Mutating an antibody Fv against a HicA family toxin

Target, a type II toxin-antitoxin system HicA family toxin from Synergistota: MSPTLPRLTGAEMIAFLKRCGFRRTRQRGSHVVMENDDGRVTVVPLHEGKTLGTGILKTILKSAGIAEDELRR

Starting Fv: VH: EVQLQQSGAELVRPGALVKLSCKASGFTFTKSTMHWVKQRPEQGLEWIGRIYPKIGQAIYDPKFQGKASITADTSSNTAYLQLSSLTSEDTAVYYCARGKGKGSGLATDYWGQGTSVTVSS VL: DIQMTQSPASLSVSVGETVTITCRASENILFFLAWYQQKQGKSPQLLVYAADKLKDGVPSRFSGSGSGTQYSLKINSLQSEDFGNYYCQHAMPAYPITFGGGTKLEIK

Structure prediction before any mutation:
């Protein structure tokens, strides 16, 4: 049984991605584009106070090329 | 100058496997995203997938899961597309393209010249 | 998946006319829309990214616009070198990329 992924808000996910070397490059309404220097890109829905669904969280990480285990550090 | 040089045309039999290459120059390959796109005769464009060469991770359109395998060799600055279990539906021109980045999402700014693959019995 | 519906499928117009090609996404694509030109026998070339930003070197007679699910490419004062095929593409991160079905632009 795989460990449960943490429940994160969009703001917490953005902060995590910044620690992984991503920077916000654009915001389009409630969505924040995050890019790094290796050409990796993802988008984070930012709704104040709301946690990301598990499916969305996995999609954000996959698009960013970040293993789910990195989130547990 | 950015260039994407693709391998030459392929004539192959059904059921075979083919591996296409796309050699990059004029930019830092490990700081890029590389895409593969299929275009059948008189038809539109289909995205196959992309790779982040630095980490070797590929992301595919679900329609190409099991058909396509995208890899990259950072020592030769080359991206590869492997197509397996070929059928007539795989007859197409295959393009590699570089992701533009810079807030464009997944737009692509430079394309290779294309590789024609013909699957015939 | 996000589906892109492009219209018209073809146009026959005279040099000097203004044309508009439209692209509709099945979901909000947040201005992540690119336009490509493909001349016969050639690779696609990027014209517009991020819905309204011209790639360097693209003539100013090309312009992109739109938001949400509706986007357009406009070509003012059409030139003879502008005929060919045009494709839109959603560029949403984290989604499989899809292209519009294309528009064949012919000189009348």
């Amino acid at each position: 049984m795989s460990p449960t992924l943490p429940r994160l808000t969009g703001a917490e996910m953005i902060a995590f991605l910044k620690r992984c070397g991503f920077r916000r490059t654009r915001q389009r309404g409630s969505h924040v584009v995050m890019e790094n220097d290796d050409g990796r890109v993802t988008v984070v829905p930012l709704h104040e106070g709301k946690t990301l669904g598990t499916g969305i969280l996995k999609t954000i990480l996959k698009s960013a090329g970040i293993a789910e285990d990195e989130l547990r550090r | 100058e950015v260039q994407l040089q693709q391998s030459g045309a392929e004539l192959v039999r059904p059921g075979a496997l083919v591996k296409l290459s796309c050699k990059a120059s004029g930019f830092t390959f490990t700081k890029s995203t590389m895409h593969w796109v299929k275009q059948r005769p008189e038809q539109g464009l289909e995205w196959i997938g992309r790779i982040y060469p630095k980490i070797g991770q590929a992301i595919y359109d679900p329609k190409f899961q099991g058909k396509a395998s995208i890899t990259a060799d950072t020592s030769s600055n080359t991206a590869y597309l492997q197509l397996s279990s070929l059928t007539s539906e795989d007859t197409a021109v295959y393009y590699c393209a570089r992701g533009k980045g810079k807030g464009s999402g997944l737009a692509t700014d430079y394309w290779g010249q294309g590789t024609s693959v013909t699957v015939s019995s | 998946d996000i589906q892109m519906t492009q219209s018209p499928a073809s146009l026959s117009v005279s040099v000097g006319e203004t044309v508009t090609i439209t692209c509709r996404a099945s979901e909000n694509i947040l201005f992540f829309l690119a336009w490509y030109q493909q001349k016969q026998g050639k690779s696609p070339q990027l014209l517009v990214y991020a819905a309204d930003k011209l790639k360097d070197g693209v003539p100013s007679r090309f312009s992109g616009s739109g938001s949400g699910t509706q986007y357009s490419l406009k070509i003012n004062s059409l030139q003879s070198e502008d005929f060919g095929n045009y494709y839109c593409q959603h560029a949403m991160p984290a989604y499989p990329i899809t292209f519009g079905g294309g528009t064949k632009l012919e000189i009348k």

The site included strands bearing the target's basic Arg26 and Arg28 and hydrophobic Val33, Val41 and Val43, a loop around Asp38, and a helical stretch from Ile56 to Ala64. Binder residues are marked VH or VL, and unmarked residues belong to the target. Numbering is sequential along each chain. Every structure and effect reported here came from prediction, with nothing measured. Each variant was compared with the baseline, the best design up to that point.

1. VH Tyr52→Trp was paired with VL Leu30→Phe. The tyrosine lay against Arg40 and hydrogen-bonded to the Ser63 backbone, while the leucine rested on His31. Predicted direction of binding: downward. The tryptophan contacted Arg40, Ser63 and Gly65 but bonded to the Gly39 backbone instead, and the phenylalanine stayed on His31. Losing the tyrosine's hydroxyl bond may have outweighed the new contacts.

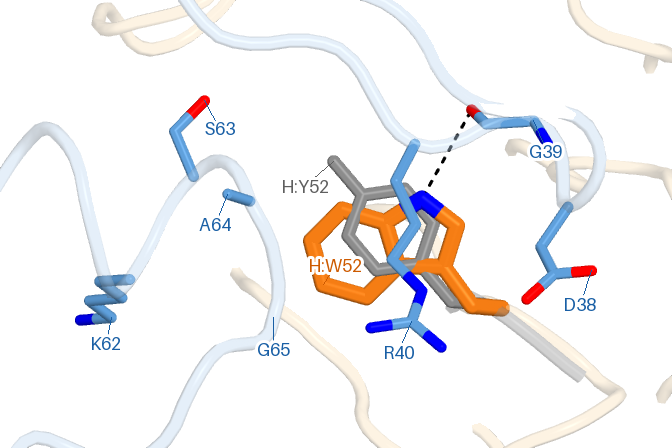
VH Tyr52→Trp near Gly39, Arg40 and Ser63, with the old side chain gray, the new one orange and target residues blue. The close-ups each come from a single predicted structure, whose polar contacts are dashed; a bond that most other predictions lack is treated as absent in the text.

2. VH Tyr52→Lys removed the ring on Arg40, and VL Pro93→Ala removed a proline seated on Val41, Thr42 and Val43. With both introduced, the computed verdict was severe impairment of binding. The Fv could not be placed reliably. A lysine beside Arg40 may have been repelled, and alanine offered the strand less hydrophobic surface.

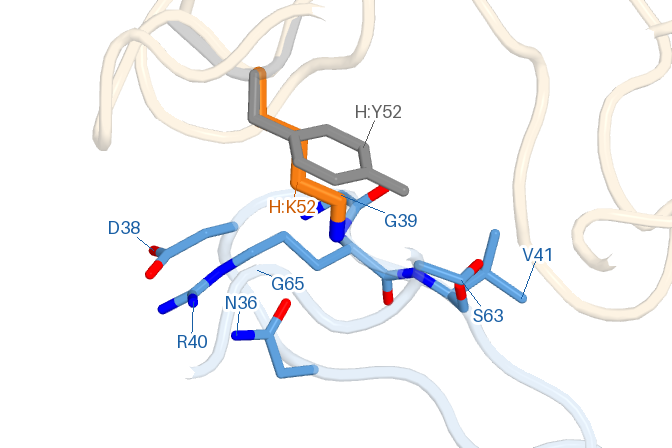
VH Tyr52→Lys overlaid on the baseline pose, near Arg40 and Ser63.

3. Looked at VH Thr30→Arg, where the threonine only grazed Asp38, with VH Tyr52→Ile at the Arg40 and Ser63 contact. Predicted call: greatly reduced binding. No dependable pose emerged. All three replacements of VH Tyr52 had now accompanied losses, suggesting that its ring and hydroxyl mattered together, although none was tested alone.

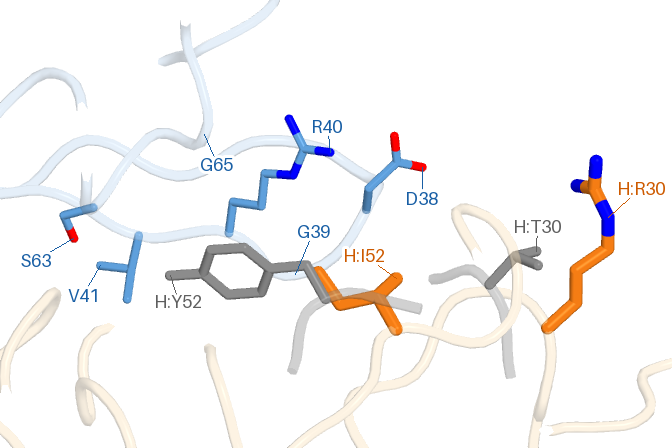
VH Tyr52→Ile and VH Thr30→Arg, with Asp38, Arg40 and Ser63.

4. VH Gly103→Gln changed a CDR-H3 residue whose backbone bonded to Glu35, and VL Ala50→Ser changed one at the fringe of Arg28. Modelled binding moved downward. The pose was too uncertain for contacts to explain why, though the loop may have relied on glycine's flexibility.

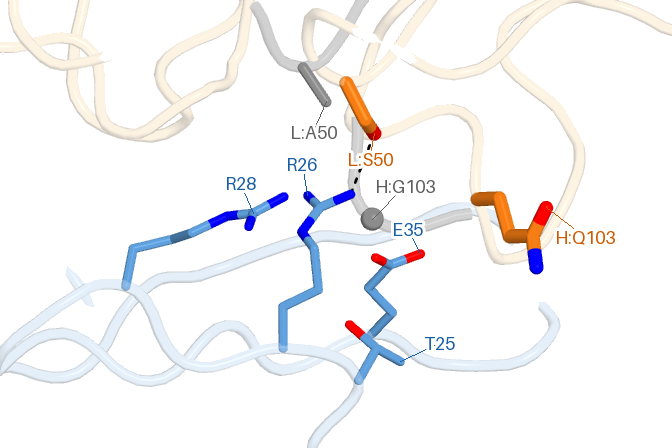
VH Gly103→Gln and VL Ala50→Ser, with Arg26, Arg28 and Glu35.

5. VH Lys54→Arg came with VL Phe31→Glu. The lysine formed a salt bridge with Asp38, and the phenylalanine leaned on Arg28. The predicted verdict for binding was a large improvement, and this variant became the baseline. The arginine kept the Asp38 bridge, the glutamate bridged both Arg26 and Arg28, and the VH Gly103 backbone gained a bond to Arg26. Placing an acid beside two arginines was the likeliest cause, but the mutations were not separated.

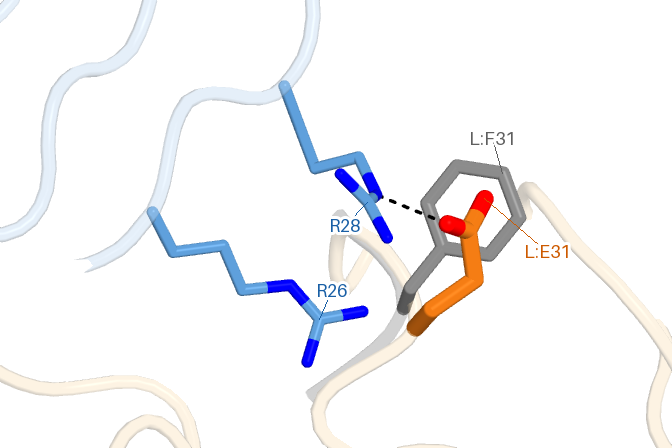
VL Phe31→Glu beside Arg26 and Arg28.

6. Looked next at VH Ser104→Arg and VL Phe32→Asn. The serine scarcely reached Glu35, whereas the phenylalanine covered Arg26 and Val33. Predicted call: much weaker binding. No trustworthy placement was found. A small polar amide was probably a poor substitute for a ring over valine, and the bulky arginine may also have disturbed CDR-H3.

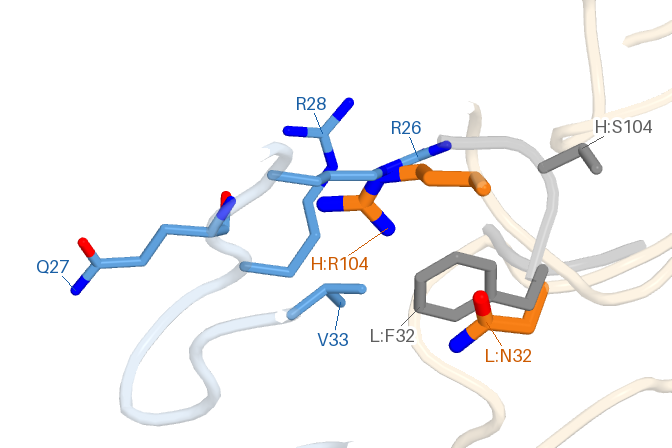
VL Phe32→Asn and VH Ser104→Arg overlaid on the baseline pose, with Arg26 and Val33.

7. VL Met92→Phe and VL Ala94→Phe both lay in CDR-L3. The methionine had no lasting target contact, and the alanine just brushed Thr59 and Ser63. Direction of predicted binding: upward, so both were carried forward. VL Phe92 met Val43, and VL Phe94 reached Val43, Thr59 and Ile60, while VL Pro93 lost contact with Thr42. The rings appeared to bury hydrophobic surface between strand and helix that the old side chains had left open.

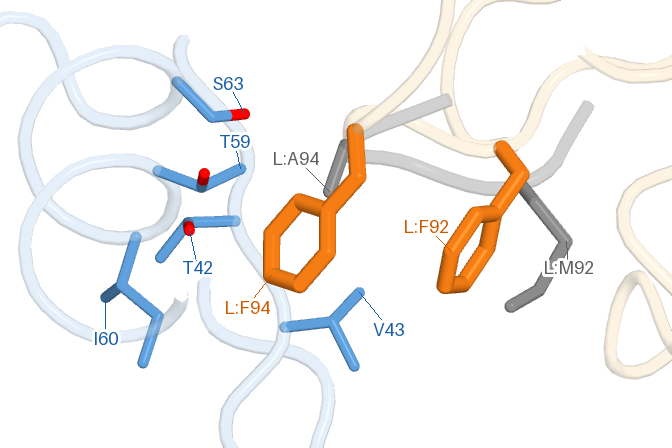
VL Ala94→Phe and VL Met92→Phe, with Val43, Thr59 and Ile60.

8. VH Thr33→Ile was combined with VL Leu30→Gln. The threonine hydrogen-bonded to the Gly39 backbone, and the leucine touched His31 while its own backbone bonded to Arg26. Once these were introduced, binding was predicted to be impaired. The isoleucine met Arg40, and the glutamine left His31 for Arg26 and Arg28. The pose shifted and VH Arg54 lost its Asp38 bridge, suggesting that one or both original residues helped hold the Fv in register.

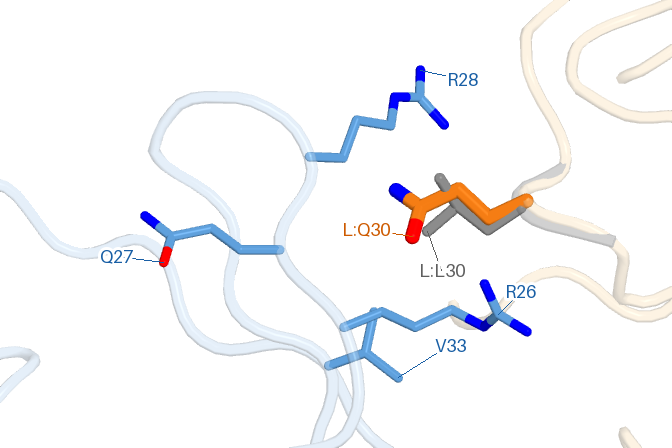
VL Leu30→Gln near Arg26 and Arg28, with the baseline binder overlaid on the variant's pose.

9. Examined VH Leu106→Arg with VL Phe94→Pro. The leucine had marginal contact with Val41, and the phenylalanine spanned Val43, Thr59 and Ile60. Computed call: reduced binding. The arginine lay on Val41, but the proline retained only Thr59. In a shifted pose, VH Lys102 gained a salt bridge to Asp37, while the Asp38 bridge and Gly39 hydrogen bond disappeared. Removing the ring plausibly loosened a hydrophobic anchor.

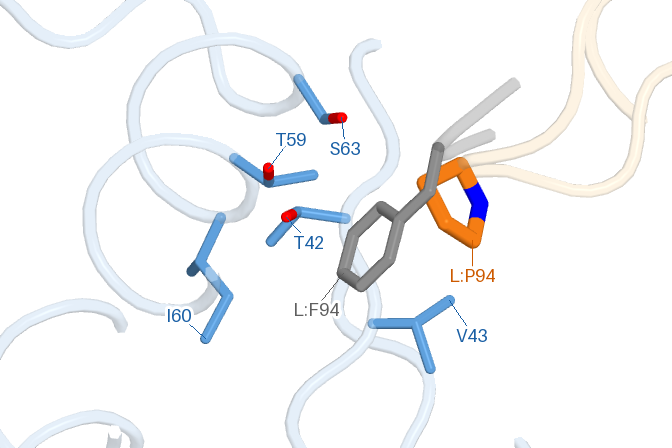
VL Phe94→Pro near Val43, Thr59 and Ile60.

10. VH Leu106→Ile altered the same faint Val41 contact, and VL Phe32→Trp enlarged the ring on Arg26 and Val33. Expected direction for binding: downward. The isoleucine remained peripheral. The tryptophan kept the old contacts and extended to Val43, which VL Phe92 no longer touched, so the larger ring may have crowded its neighbor.

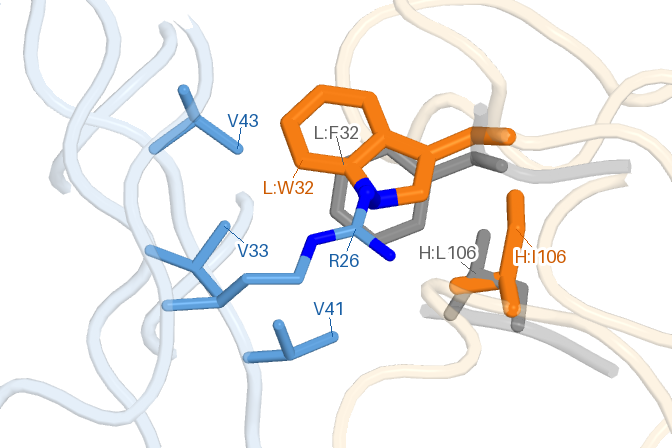
VL Phe32→Trp and VH Leu106→Ile, with Arg26, Val33, Val41 and Val43.

11. VH Ile59→Leu changed a residue resting on Lys62, and VH Leu106→Lys changed the one skirting Val41. The modelled verdict was essentially no change in binding, and the baseline stayed. The new leucine held Lys62 and the lysine lay on Val41. VH Lys102 traded its backbone bond to Glu35 for packing against Glu35 and Asn36, and approached the like-charged Arg23. Both mutated positions seemed fairly tolerant, unless opposing effects cancelled.

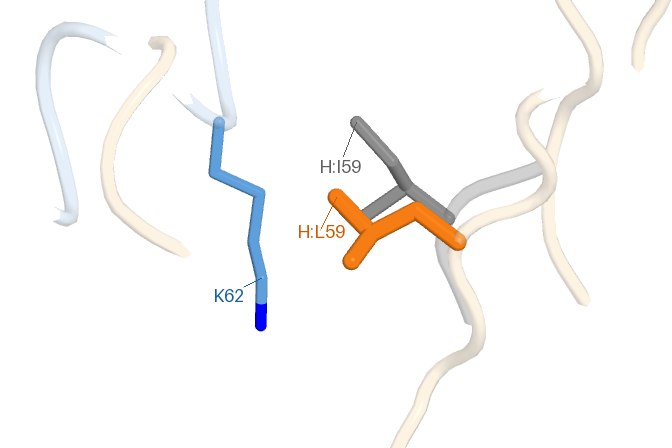
VH Ile59→Leu beside Lys62.

12. Looked at VH Gly103→Lys, at the backbone bond to Glu35, with VL Phe94→Ser, at the patch formed by Val43, Thr59 and Ile60. Predicted call: weaker binding. The lysine preserved the backbone bond and added contact with Thr25, but the serine hardly reached the target. Lost hydrophobic burial was again the simplest reading.

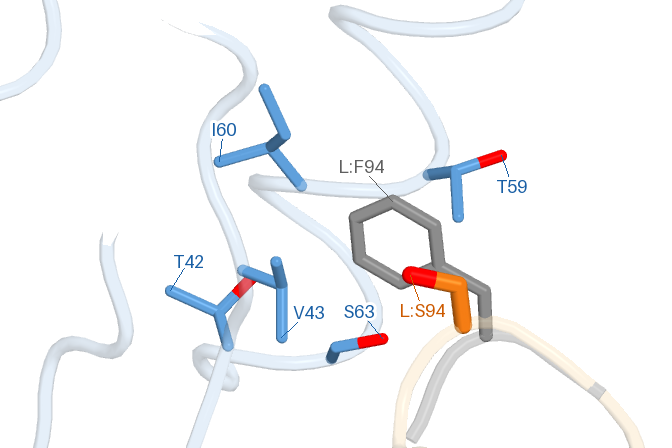
VL Phe94→Ser near Val43, Thr59 and Ile60.

13. VH Ile55→Val shortened a side chain lying on Arg40 and Gly65, and VL Ala91→Thr replaced one with no persistent target contact. Computed binding moved upward, and the pair joined the baseline. The valine only skimmed the target, and the threonine made no stable contact. Elsewhere, VH Ser32 formed a backbone-to-backbone bond with Asp38, VH Leu106 settled on Val41, and VH Thr33 exchanged its Gly39 hydrogen bond for packing. The mutated residues' own contacts did not explain the gain, which may have been indirect.

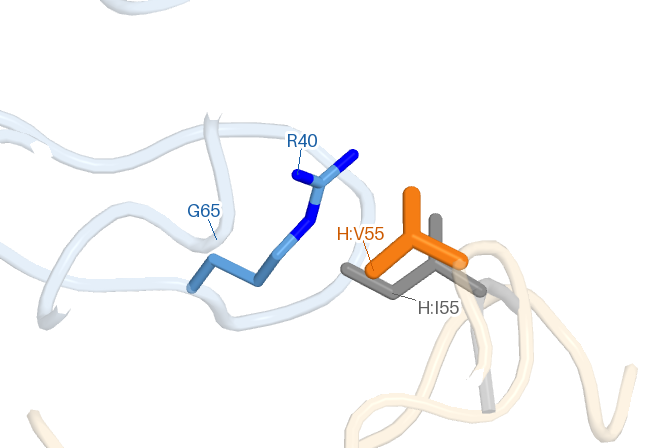
VH Ile55→Val beside Arg40 and Gly65.

14. VH Ser104→Lys was made with VL Glu31→Asp. The serine grazed Glu35, and the glutamate now lay against Arg28 in a salt bridge. With these introduced, predicted binding was about unchanged, and neither was kept. The lysine stayed peripheral and the aspartate preserved the bridge, suggesting that charge mattered more than length at VL position 31.

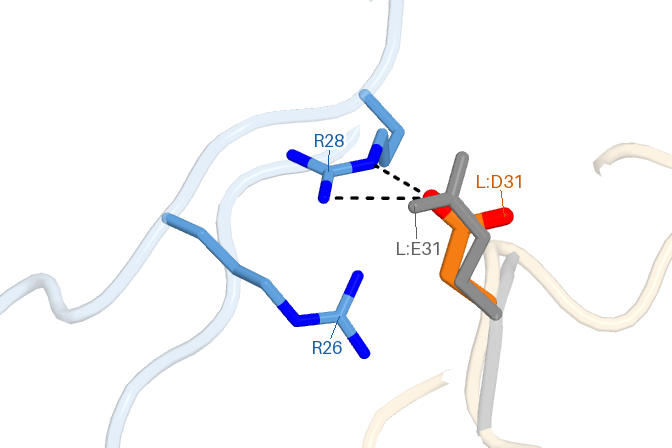
VL Glu31→Asp beside Arg26 and Arg28.

15. Examined VL Phe92→Tyr and VL Phe94→Lys. The first ring touched Val43, and the second by now contacted Val43, Ile56, Thr59, Ile60 and Ser63. Predicted call: reduced binding. The tyrosine stayed on Val43, but the lysine found no stable partner, and the VH Ser32 bond to Asp38 was lost. A charged side chain probably suited this largely nonpolar patch poorly.

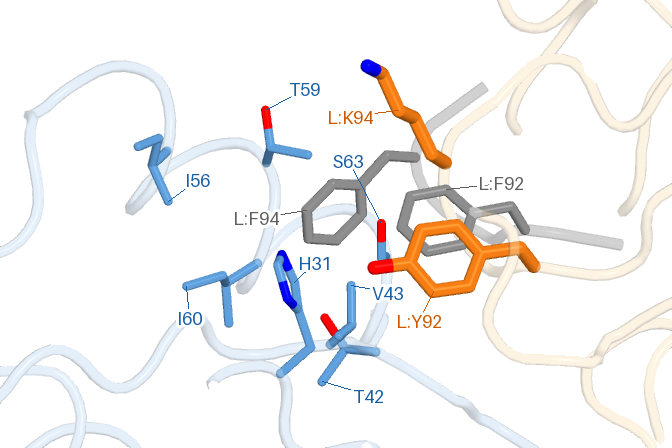
VL Phe94→Lys and VL Phe92→Tyr, with Val43, Ile56, Thr59 and Ile60.

16. VH Gly101→Tyr accompanied VL Phe32→Ser. The glycine lightly brushed Glu35 and Gly39, while the phenylalanine covered Arg26, Val33, Val41 and Val43. Direction of modelled binding: downward. The tyrosine made no lasting contact, and the serine only hydrogen-bonded to Arg26. New hydrogen bonds from VH Thr33 and VH Gly105 apparently did not make up for uncovering the valines.

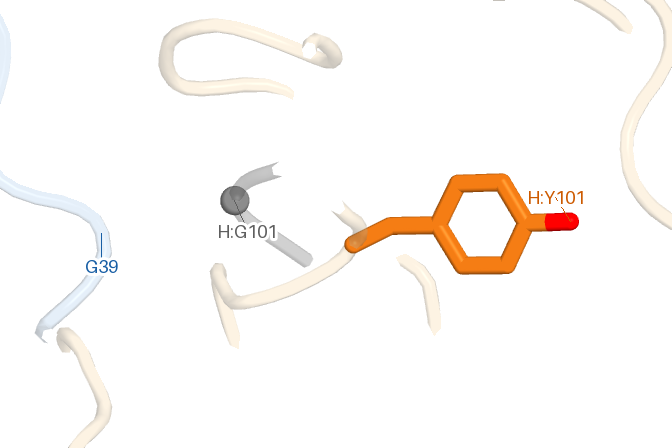
VH Gly101→Tyr near Gly39.

The best design was variant 13, which carried VH Lys54→Arg and Ile55→Val, plus VL Phe31→Glu, Ala91→Thr, Met92→Phe and Ala94→Phe. Its predicted binding was far better than that of the starting Fv, and its interface was modelled with confidence.

Final Fv: VH: EVQLQQSGAELVRPGALVKLSCKASGFTFTKSTMHWVKQRPEQGLEWIGRIYPRVGQAIYDPKFQGKASITADTSSNTAYLQLSSLTSEDTAVYYCARGKGKGSGLATDYWGQGTSVTVSS VL: DIQMTQSPASLSVSVGETVTITCRASENILEFLAWYQQKQGKSPQLLVYAADKLKDGVPSRFSGSGSGTQYSLKINSLQSEDFGNYYCQHTFPFYPITFGGGTKLEIK

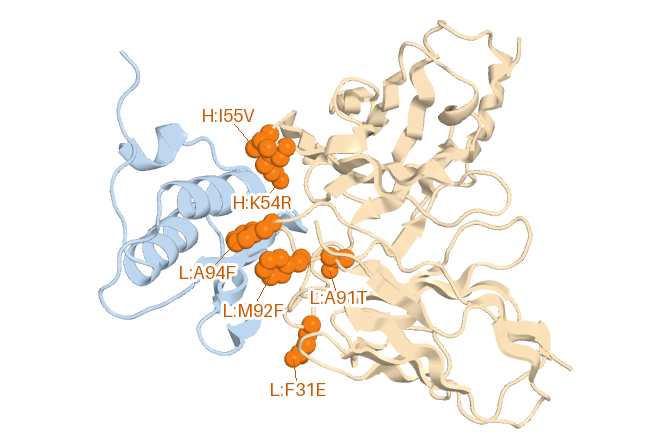
The final complex, with the target pale blue, the binder pale orange and side chains that differ from the start as orange spheres.

Because mutations came in pairs, the preferences of single positions remained inferences. The predictions favored aromatic cover for the target's hydrophobic surface: VL Phe32 over the strand valines, VL Phe92 on Val43 and VL Phe94 between Val43 and the helix, with VL Pro93 alongside. They also favored complementary charges, with Glu or Asp at VL 31 facing Arg28 and a basic residue at VH 54 facing Asp38. VH Tyr52 on Arg40 and Ser63, VH Gly103 at Glu35, VH Thr33 at Gly39 and VL Leu30 on His31 appeared worth keeping, whereas VH 55 accepted a smaller hydrophobic residue and VH 59 a similar one. The predictions disfavored replacing VH Tyr52, putting a small polar residue or the larger tryptophan at VL 32, and exchanging VL Phe94 for proline, serine or lysine.